# A minibinder against Escherichia coli YaaI

The target is UPF0412 protein YaaI from Escherichia coli O9:H4.

Target sequence: NDHKILGVIAMPRNETNDLALKLPVCRIVKRIQLSADHGDLQLSGASVYFKAARSASQSLNIPSEIKEGQTTDWININSDNDNKRCVSKITFSGHTVNSSDMATLKIIGDD

Starting binder sequence: DLAEKIVRLLAKMSSKEYEDLFDKKIPKILAEKGYKHIGFPPPSEDDSKEEKRAIYKEFYKYLEKFSEDDLKEILKAVKQ

Here is the predicted structure of the unmutated complex.
Amino acid sequence: NDHKILGVIAMPRNETNDLALKLPVCRIVKRIQLSADHGDLQLSGASVYFKAARSASQSLNIPSEIKEGQTTDWININSDNDNKRCVSKITFSGHTVNSSDMATLKIIGDD
Amino acid sequence: DLAEKIVRLLAKMSSKEYEDLFDKKIPKILAEKGYKHIGFPPPSEDDSKEEKRAIYKEFYKYLEKFSEDDLKEILKAVKQ
């Protein structure tokens, strides 16, 4: 199996920063896809964190909008010269539109 | 303890059953109730026993933040 669901984040109507998906067992994940359900998502930023990393977070090139039912193209997260860094946390900033409550952001990983 | 009961039931499920539940029922309940981080990835069949326990321990710690009524709703979904 080439990909797994890393987790799901609820995206509220009000712009919220640094909504975190923590990975209790870090994963070597080379790229992710994002999927929206229960509403459209407006995303303003995303960052990946690595276990025991000396560097700060790495920004991800994410689309600014994901329509309900859409899944993004693959987004690379291991872009440096070290292919062994283990992802421990991913954060997202944004909000939902066209939802009566909250939408969900599903994060799918490929190793 | 309802959180512990939920985690024990999740630990008895196959990875496929857990993934299906985690992908659909639990995220919807948690999102409707305003809980920001709605789940940890299901364990992989390749994860060691210690790694699986770490995943369930973090989920238990997350569930401890929920009201008893919310935990009952989650428990209902897990038992289905």
């Amino acid at each position: 199996n080439d990909h797994k669901i890393l987790g799901v984040i609820a995206m509220p109507r009000n712009e919220t920063n640094d909504l975190a998906l923590k990975l209790p067992v870090c994963r070597i994940v080379k790229r992710i896809q994002l999927s929206a359900d229960h509403g459209d998502l407006q995303l303003s930023g995303a960052s990946v964190y690595f276990k025991a990393a000396r560097s700060a977070s790495q920004s991800l090139n994410i689309p600014s909008e994901i329509k309900e039912g859409q899944t993004t193209d693959w987004i690379n997260i291991n872009s440096d010269n070290d292919n062994k860094r283990c992802v421990s946390k991913i954060t997202f900033s944004g909000h939902t539109v066209n939802s009566s409550d909250m939408a969900t952001l599903k994060i799918i990983g490929d190793d | 303890d309802l959180a512990e009961k939920i985690v024990r039931l999740l630990a008895k499920m196959s990875s496929k059953e857990y993934e299906d539940l985690f992908d659909k029922k639990i995220p919807k309940i948690l999102a409707e109730k305003g809980y920001k981080h709605i789940g940890f990835p299901p364990p992989s069949e390749d994860d060691s026993k210690e790694e699986k326990r770490a995943i369930y321990k973090e989920f238990y710690k997350y569930l401890e933040k929920f009201s008893e009524d919310d935990l009952k709703e989650i428990l209902k979904a897990v038992k289905q």

All structures and binding effects here are computed rather than measured, so they may be mistaken.

## The binder's strand and its neighbors

The first variant combines Ile38Val and Pro41Ile in the binder's strand, where Ile38 packs and pairs backbones with target Val8, and Pro41 rests on target Leu6 and Leu23. Predicted binding is reduced relative to the starting design. No reliable complex emerges, so neither substitution can be singled out.

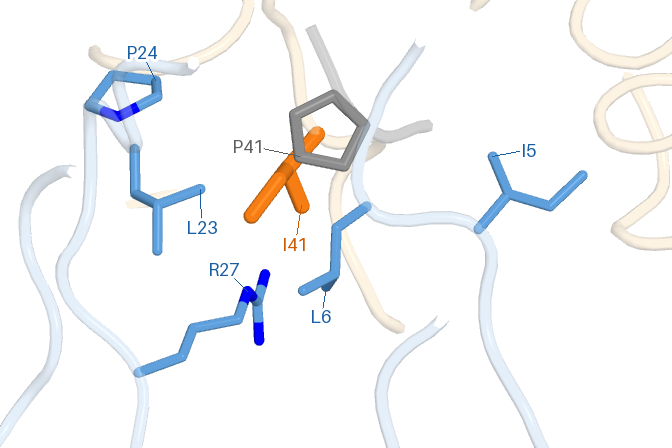
Pro41Ile near target Leu6 and Leu23, with the old side chain gray, the new one orange and target residues blue. Each close-up shows one of several predicted models, with close polar atoms joined by dashes; the text goes by what most predictions agree on, which may be fewer bonds.

Gly34Leu and His37Val alter the preceding loop, where Gly34 grazes target Met102 and His37 lies against target Ala20 and Leu21. The pair underperforms in silico. Its placement is uncertain, though losing glycine's flexibility may strain the loop.

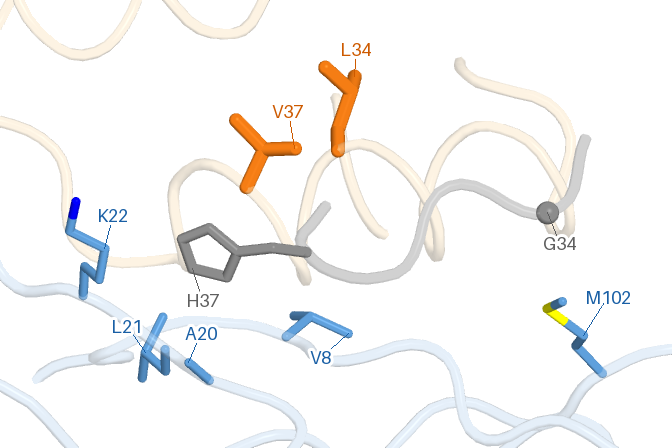
Gly34Leu and His37Val, laid onto the earlier pose near target Ala20, Leu21 and Met102.

Ala31Ser adds a hydroxyl in the binder's second helix, where alanine lightly touches target Ala10, Asp101, Met102 and Thr104. Predicted binding is essentially unchanged, and the substitution is not kept. The binder shifts, leaving serine brushing target Asp101. A new hydrogen bond from binder His37 to target Ala10 may offset the lost salt bridge between binder Asp23 and target Lys106.

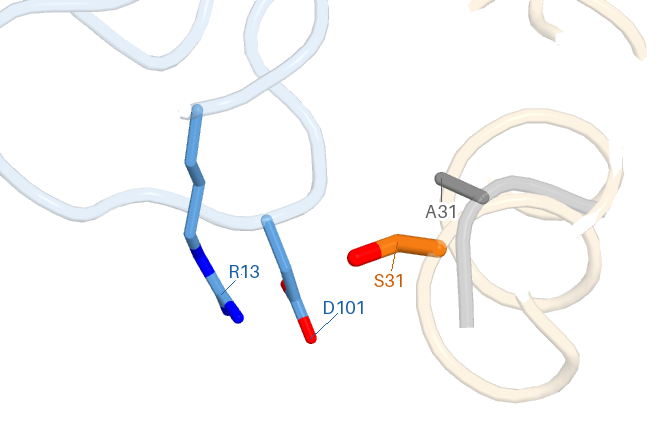
Ala31Ser near target Arg13 and Asp101, with the old binder laid onto the new pose.

His37Gln and Asp47Glu change two loop residues, one resting on target Ala20 and Leu21, the other salt-bridged to target Arg27. The combination is predicted to be tolerated, but the starting design remains the current lead. In a shifted pose, glutamine meets target Ile9 and glutamate preserves the bridge, suggesting that either acid can serve.

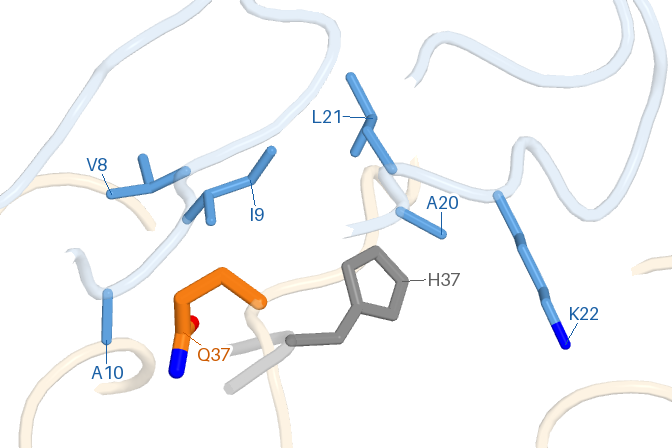
His37Gln beside target Ile9, Ala20 and Leu21.

## The helices and the strand between them

In the binder's third helix, Ala54Pro and Glu58His replace residues that respectively skim and press against target Pro24. This variant scores below the current lead. No dependable pose is found; proline lacks a backbone amide hydrogen and may disrupt the helix.

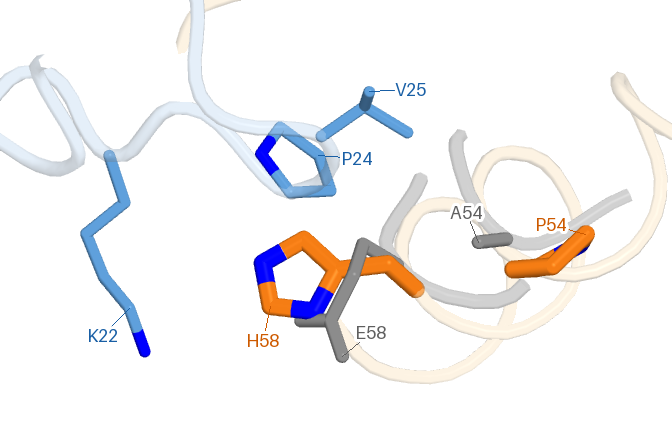
Ala54Pro and Glu58His, laid onto the earlier pose near target Pro24 and Val25.

Asp23Val removes a contact with target Ile5 and the bridge to target Lys106, while Phe40Leu takes a ring off target Pro24. Together they are predicted to boost binding, and both are kept. The binder repositions, with Val23 against target Val8 and Leu40 pairing backbones with that same residue. Binder Glu19 takes over the bridge. The likely benefit is a new strand alignment that retains the charge pairing.

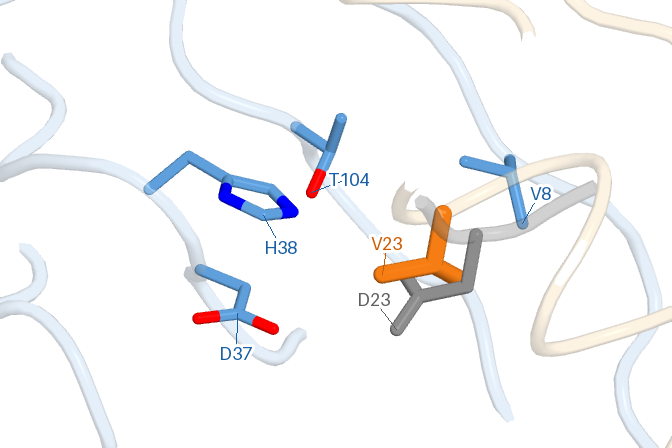
Asp23Val near target Val8 and Thr104, with the old binder laid onto the new pose.

Next come Lys36Thr, Leu40Ile and Ile55Tyr. Binder Lys36 has no stable partner, Leu40 bonds to target Val8, and Ile55 covers target Pro24 and Val25. The set is predicted to be damaging. Threonine makes only glancing contacts, and tyrosine keeps target Pro24 while hydrogen-bonding to target Arg27. Isoleucine loses the backbone bond, a plausible cause, although it is not tested alone.

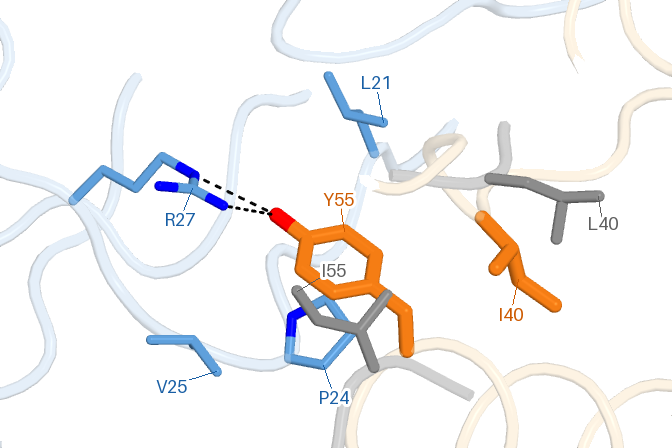
Ile55Tyr and Leu40Ile with target Leu21, Pro24, Val25 and Arg27.

## The strand and the loop after it

Pro42Phe and Ser44Asn replace a proline lying on target Ile5 and a serine hydrogen-bonded to target Lys4. Predicted binding is improved, making this the current lead. Phenylalanine spreads over target Ile5, Gly7 and Val8, and its backbone bonds to target Leu6 and Arg27. Asparagine sits against target Lys4 and Arg27. Replacing proline frees a backbone amide, which probably helps extend the strand pairing.

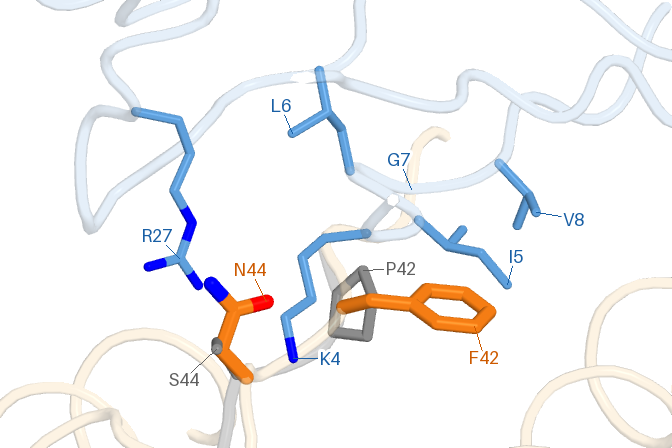
Pro42Phe and Ser44Asn along target Lys4 through Val8 and Arg27.

Gly39Ala adds a methyl where the binder's strand only brushes target Val8, Ile9, Ala20 and Leu21. It outperforms the current lead in silico and is carried forward. Its own contacts stay faint, but binder Ile38 now packs against target Ala10, and binder Glu58 against target Pro24. Alanine may act indirectly by stiffening the strand.

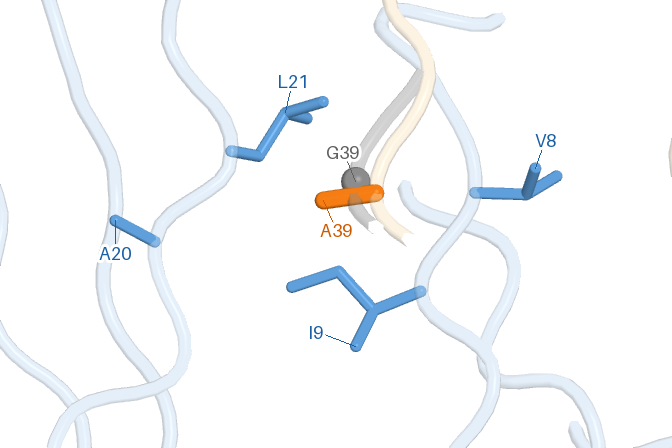
Gly39Ala among target Val8, Ile9, Ala20 and Leu21.

Pro41Tyr enlarges a residue seated on target Leu21 and Pro24. Predicted binding is sharply reduced. Tyrosine reaches target Leu23, Pro24 and Arg27, hydrogen-bonding to that arginine and to the target's Val25 backbone. These contacts do not explain the drop; perhaps proline's compact, rigid ring fits the site better.

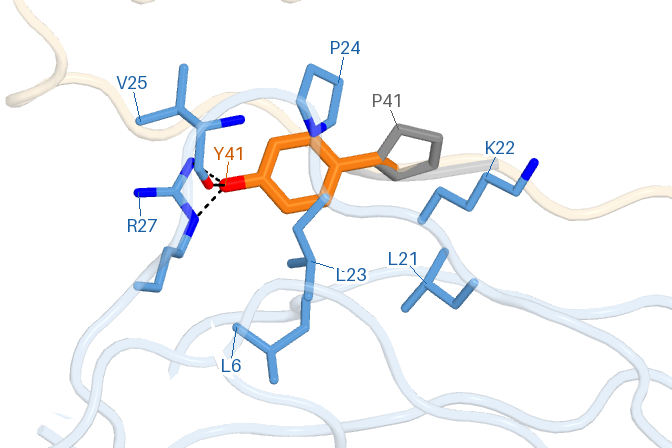
Pro41Tyr with target Leu21, Leu23, Pro24, Val25 and Arg27.

Ala39Ser and Phe42Ile change the alanine loosely facing target Ala20 and the ring covering target Ile5, Gly7 and Val8. The result scores below the current lead. Serine bonds to the target's Ala20 backbone, while isoleucine keeps the pairing with target Leu6 but misses Val8. Shorter reach, or the cost of desolvating a hydroxyl, could be responsible.

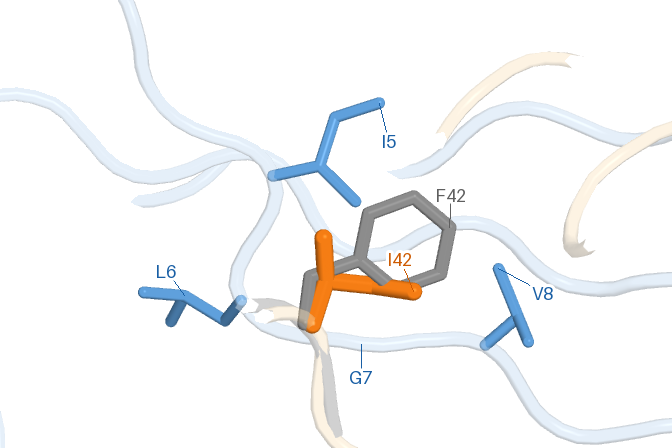
Phe42Ile beside target Ile5, Leu6, Gly7 and Val8.

His37Val, Phe42Val and Asn44Glu replace, respectively, a contact with target Leu19, that same ring, and contacts with target Lys4 and Arg27. They are predicted to diminish binding. Binder positions 37 and 44 keep their partners, and glutamate adds a salt bridge to target Arg27. However, binder Val42 falls short of target Val8 and binder Ile38 stops packing against target Ala10, so weaker nonpolar packing is a likely cause.

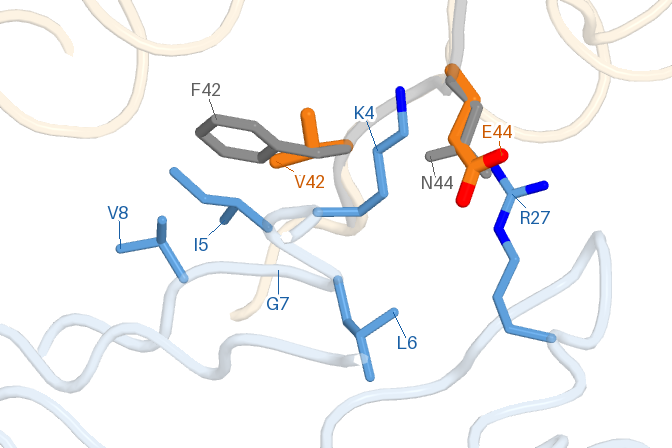
Phe42Val and Asn44Glu near target Lys4, Ile5, Val8 and Arg27.

## The surface around target Val8 and Ala10

Lys24Thr, Ile38Ala and Asp47Leu alter residues that respectively touch target His38, pack against target Ala10 and form a salt bridge with target Arg27. This variant scores far below the current lead. Threonine retains its contact, alanine keeps only a backbone bond, and leucine meets the arginine without pairing its charge. Binder Phe42 also leaves target Gly7 and Val8. Lost packing and lost charge pairing may both contribute.

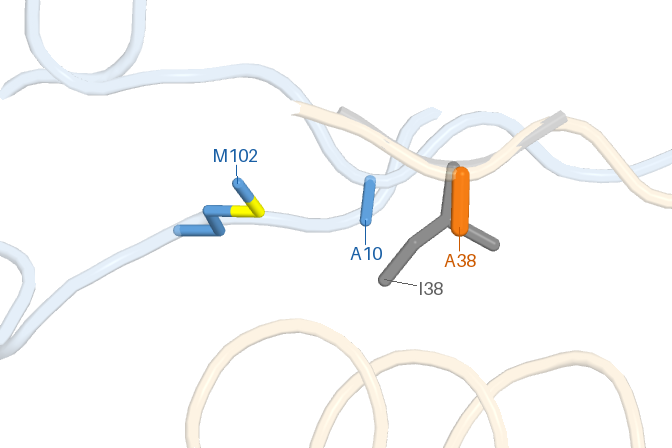
Ile38Ala near target Ala10 and Met102.

Phe22Leu, Ala31Ser and Ile38Phe come together. Binder Phe22 grazes target Val8, Ala31 rests on target Met102, and Ile38 packs and pairs with target Ala10. The combination is predicted to be advantageous, and all three are kept. Leucine and the new phenylalanine both pack against target Val8, as does binder Val23, while serine touches target Asp101 and bonds to the target's Met102 backbone. Fuller burial of target Val8 may explain the gain, since Ala31Ser alone is neutral in the starting design, albeit in another pose.

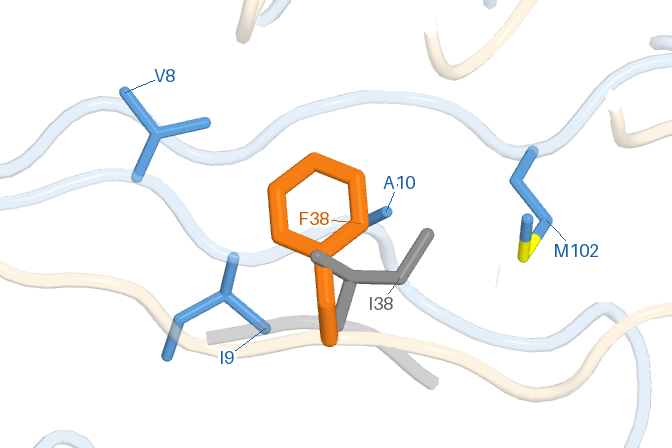
Ile38Phe with target Val8, Ile9, Ala10 and Met102.

Val23Gln replaces a residue touching target Val8 and Asp37 and backbone-bonded to target His38; Glu51Phe replaces one lying on target Val25. Predicted binding is about unchanged, and neither is adopted. Glutamine adds a hydrogen bond to target Thr104 and phenylalanine reaches target Arg27. Binder Phe42 and Asn44 lose their contacts with that arginine, so gains and losses may cancel.

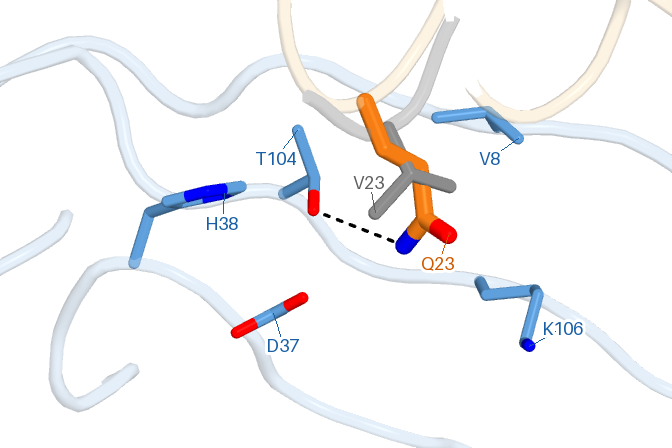
Val23Gln near target Val8, Asp37, His38 and Thr104.

Phe38Leu exchanges the ring lying on target Val8 and Ala10 for a smaller aliphatic side chain. It scores above the current lead and is kept. Leucine retains the packing against target Val8 and the backbone bond to target Ala10. Binder Val23 gains target Thr104 and binder Pro27 gains target Ala10, suggesting that less bulk lets the second helix settle closer.

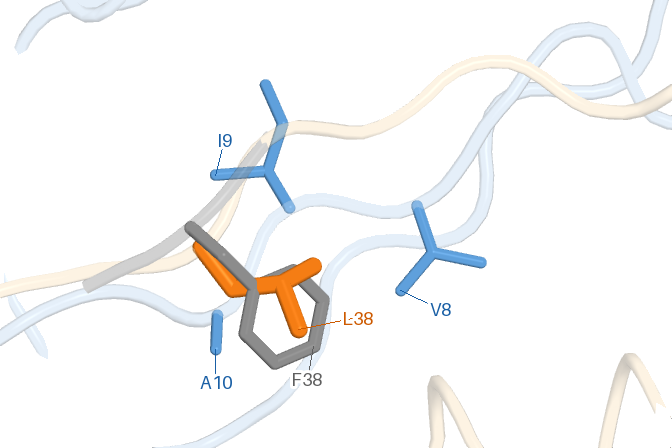
Phe38Leu beside target Val8, Ile9 and Ala10.

## The whole interface

The best design carries Phe22Leu, Asp23Val, Ala31Ser, Ile38Leu, Gly39Ala, Phe40Leu, Pro42Phe and Ser44Asn. Its predicted binding is greatly improved over the start, and its interface is modelled with confidence.

Final sequence: DLAEKIVRLLAKMSSKEYEDLLVKKIPKILSEKGYKHLALPFPNEDDSKEEKRAIYKEFYKYLEKFSEDDLKEILKAVKQ

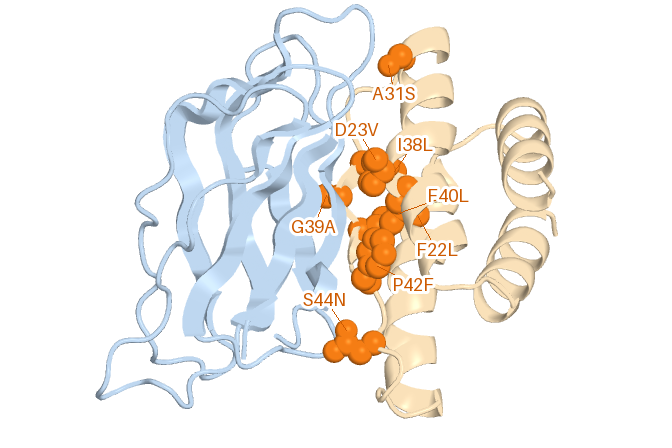
The final complex, with the target pale blue, the binder pale orange and side chains that differ from the start as orange spheres.

The predictions favor a binder whose backbone at positions 38, 40 and 42 pairs with target Ala10, Val8 and Leu6, respectively. Around this pairing, binder Leu22, Val23, Leu38 and Phe42 enclose target Val8 in nonpolar side chains. Single substitutions give the clearest preferences: leucine over phenylalanine at binder position 38, alanine over glycine at 39, and proline over tyrosine at 41. Support for leucine at 40 and an aromatic ring at 42 comes only from combined changes.

At the edges, the favored models place binder acids at 19 and 47 against target Lys106 and Arg27, a small polar residue at 31 beside target Asp101 and Met102, and the third helix over target Pro24 and Val25.

The predictions argue most directly against tyrosine at binder position 41, despite its added hydrogen bonds. More tentatively, they disfavor shrinking 38 to valine or alanine, beta-branched residues at 40 to 42, removing the acid at 47, and placing proline at 54.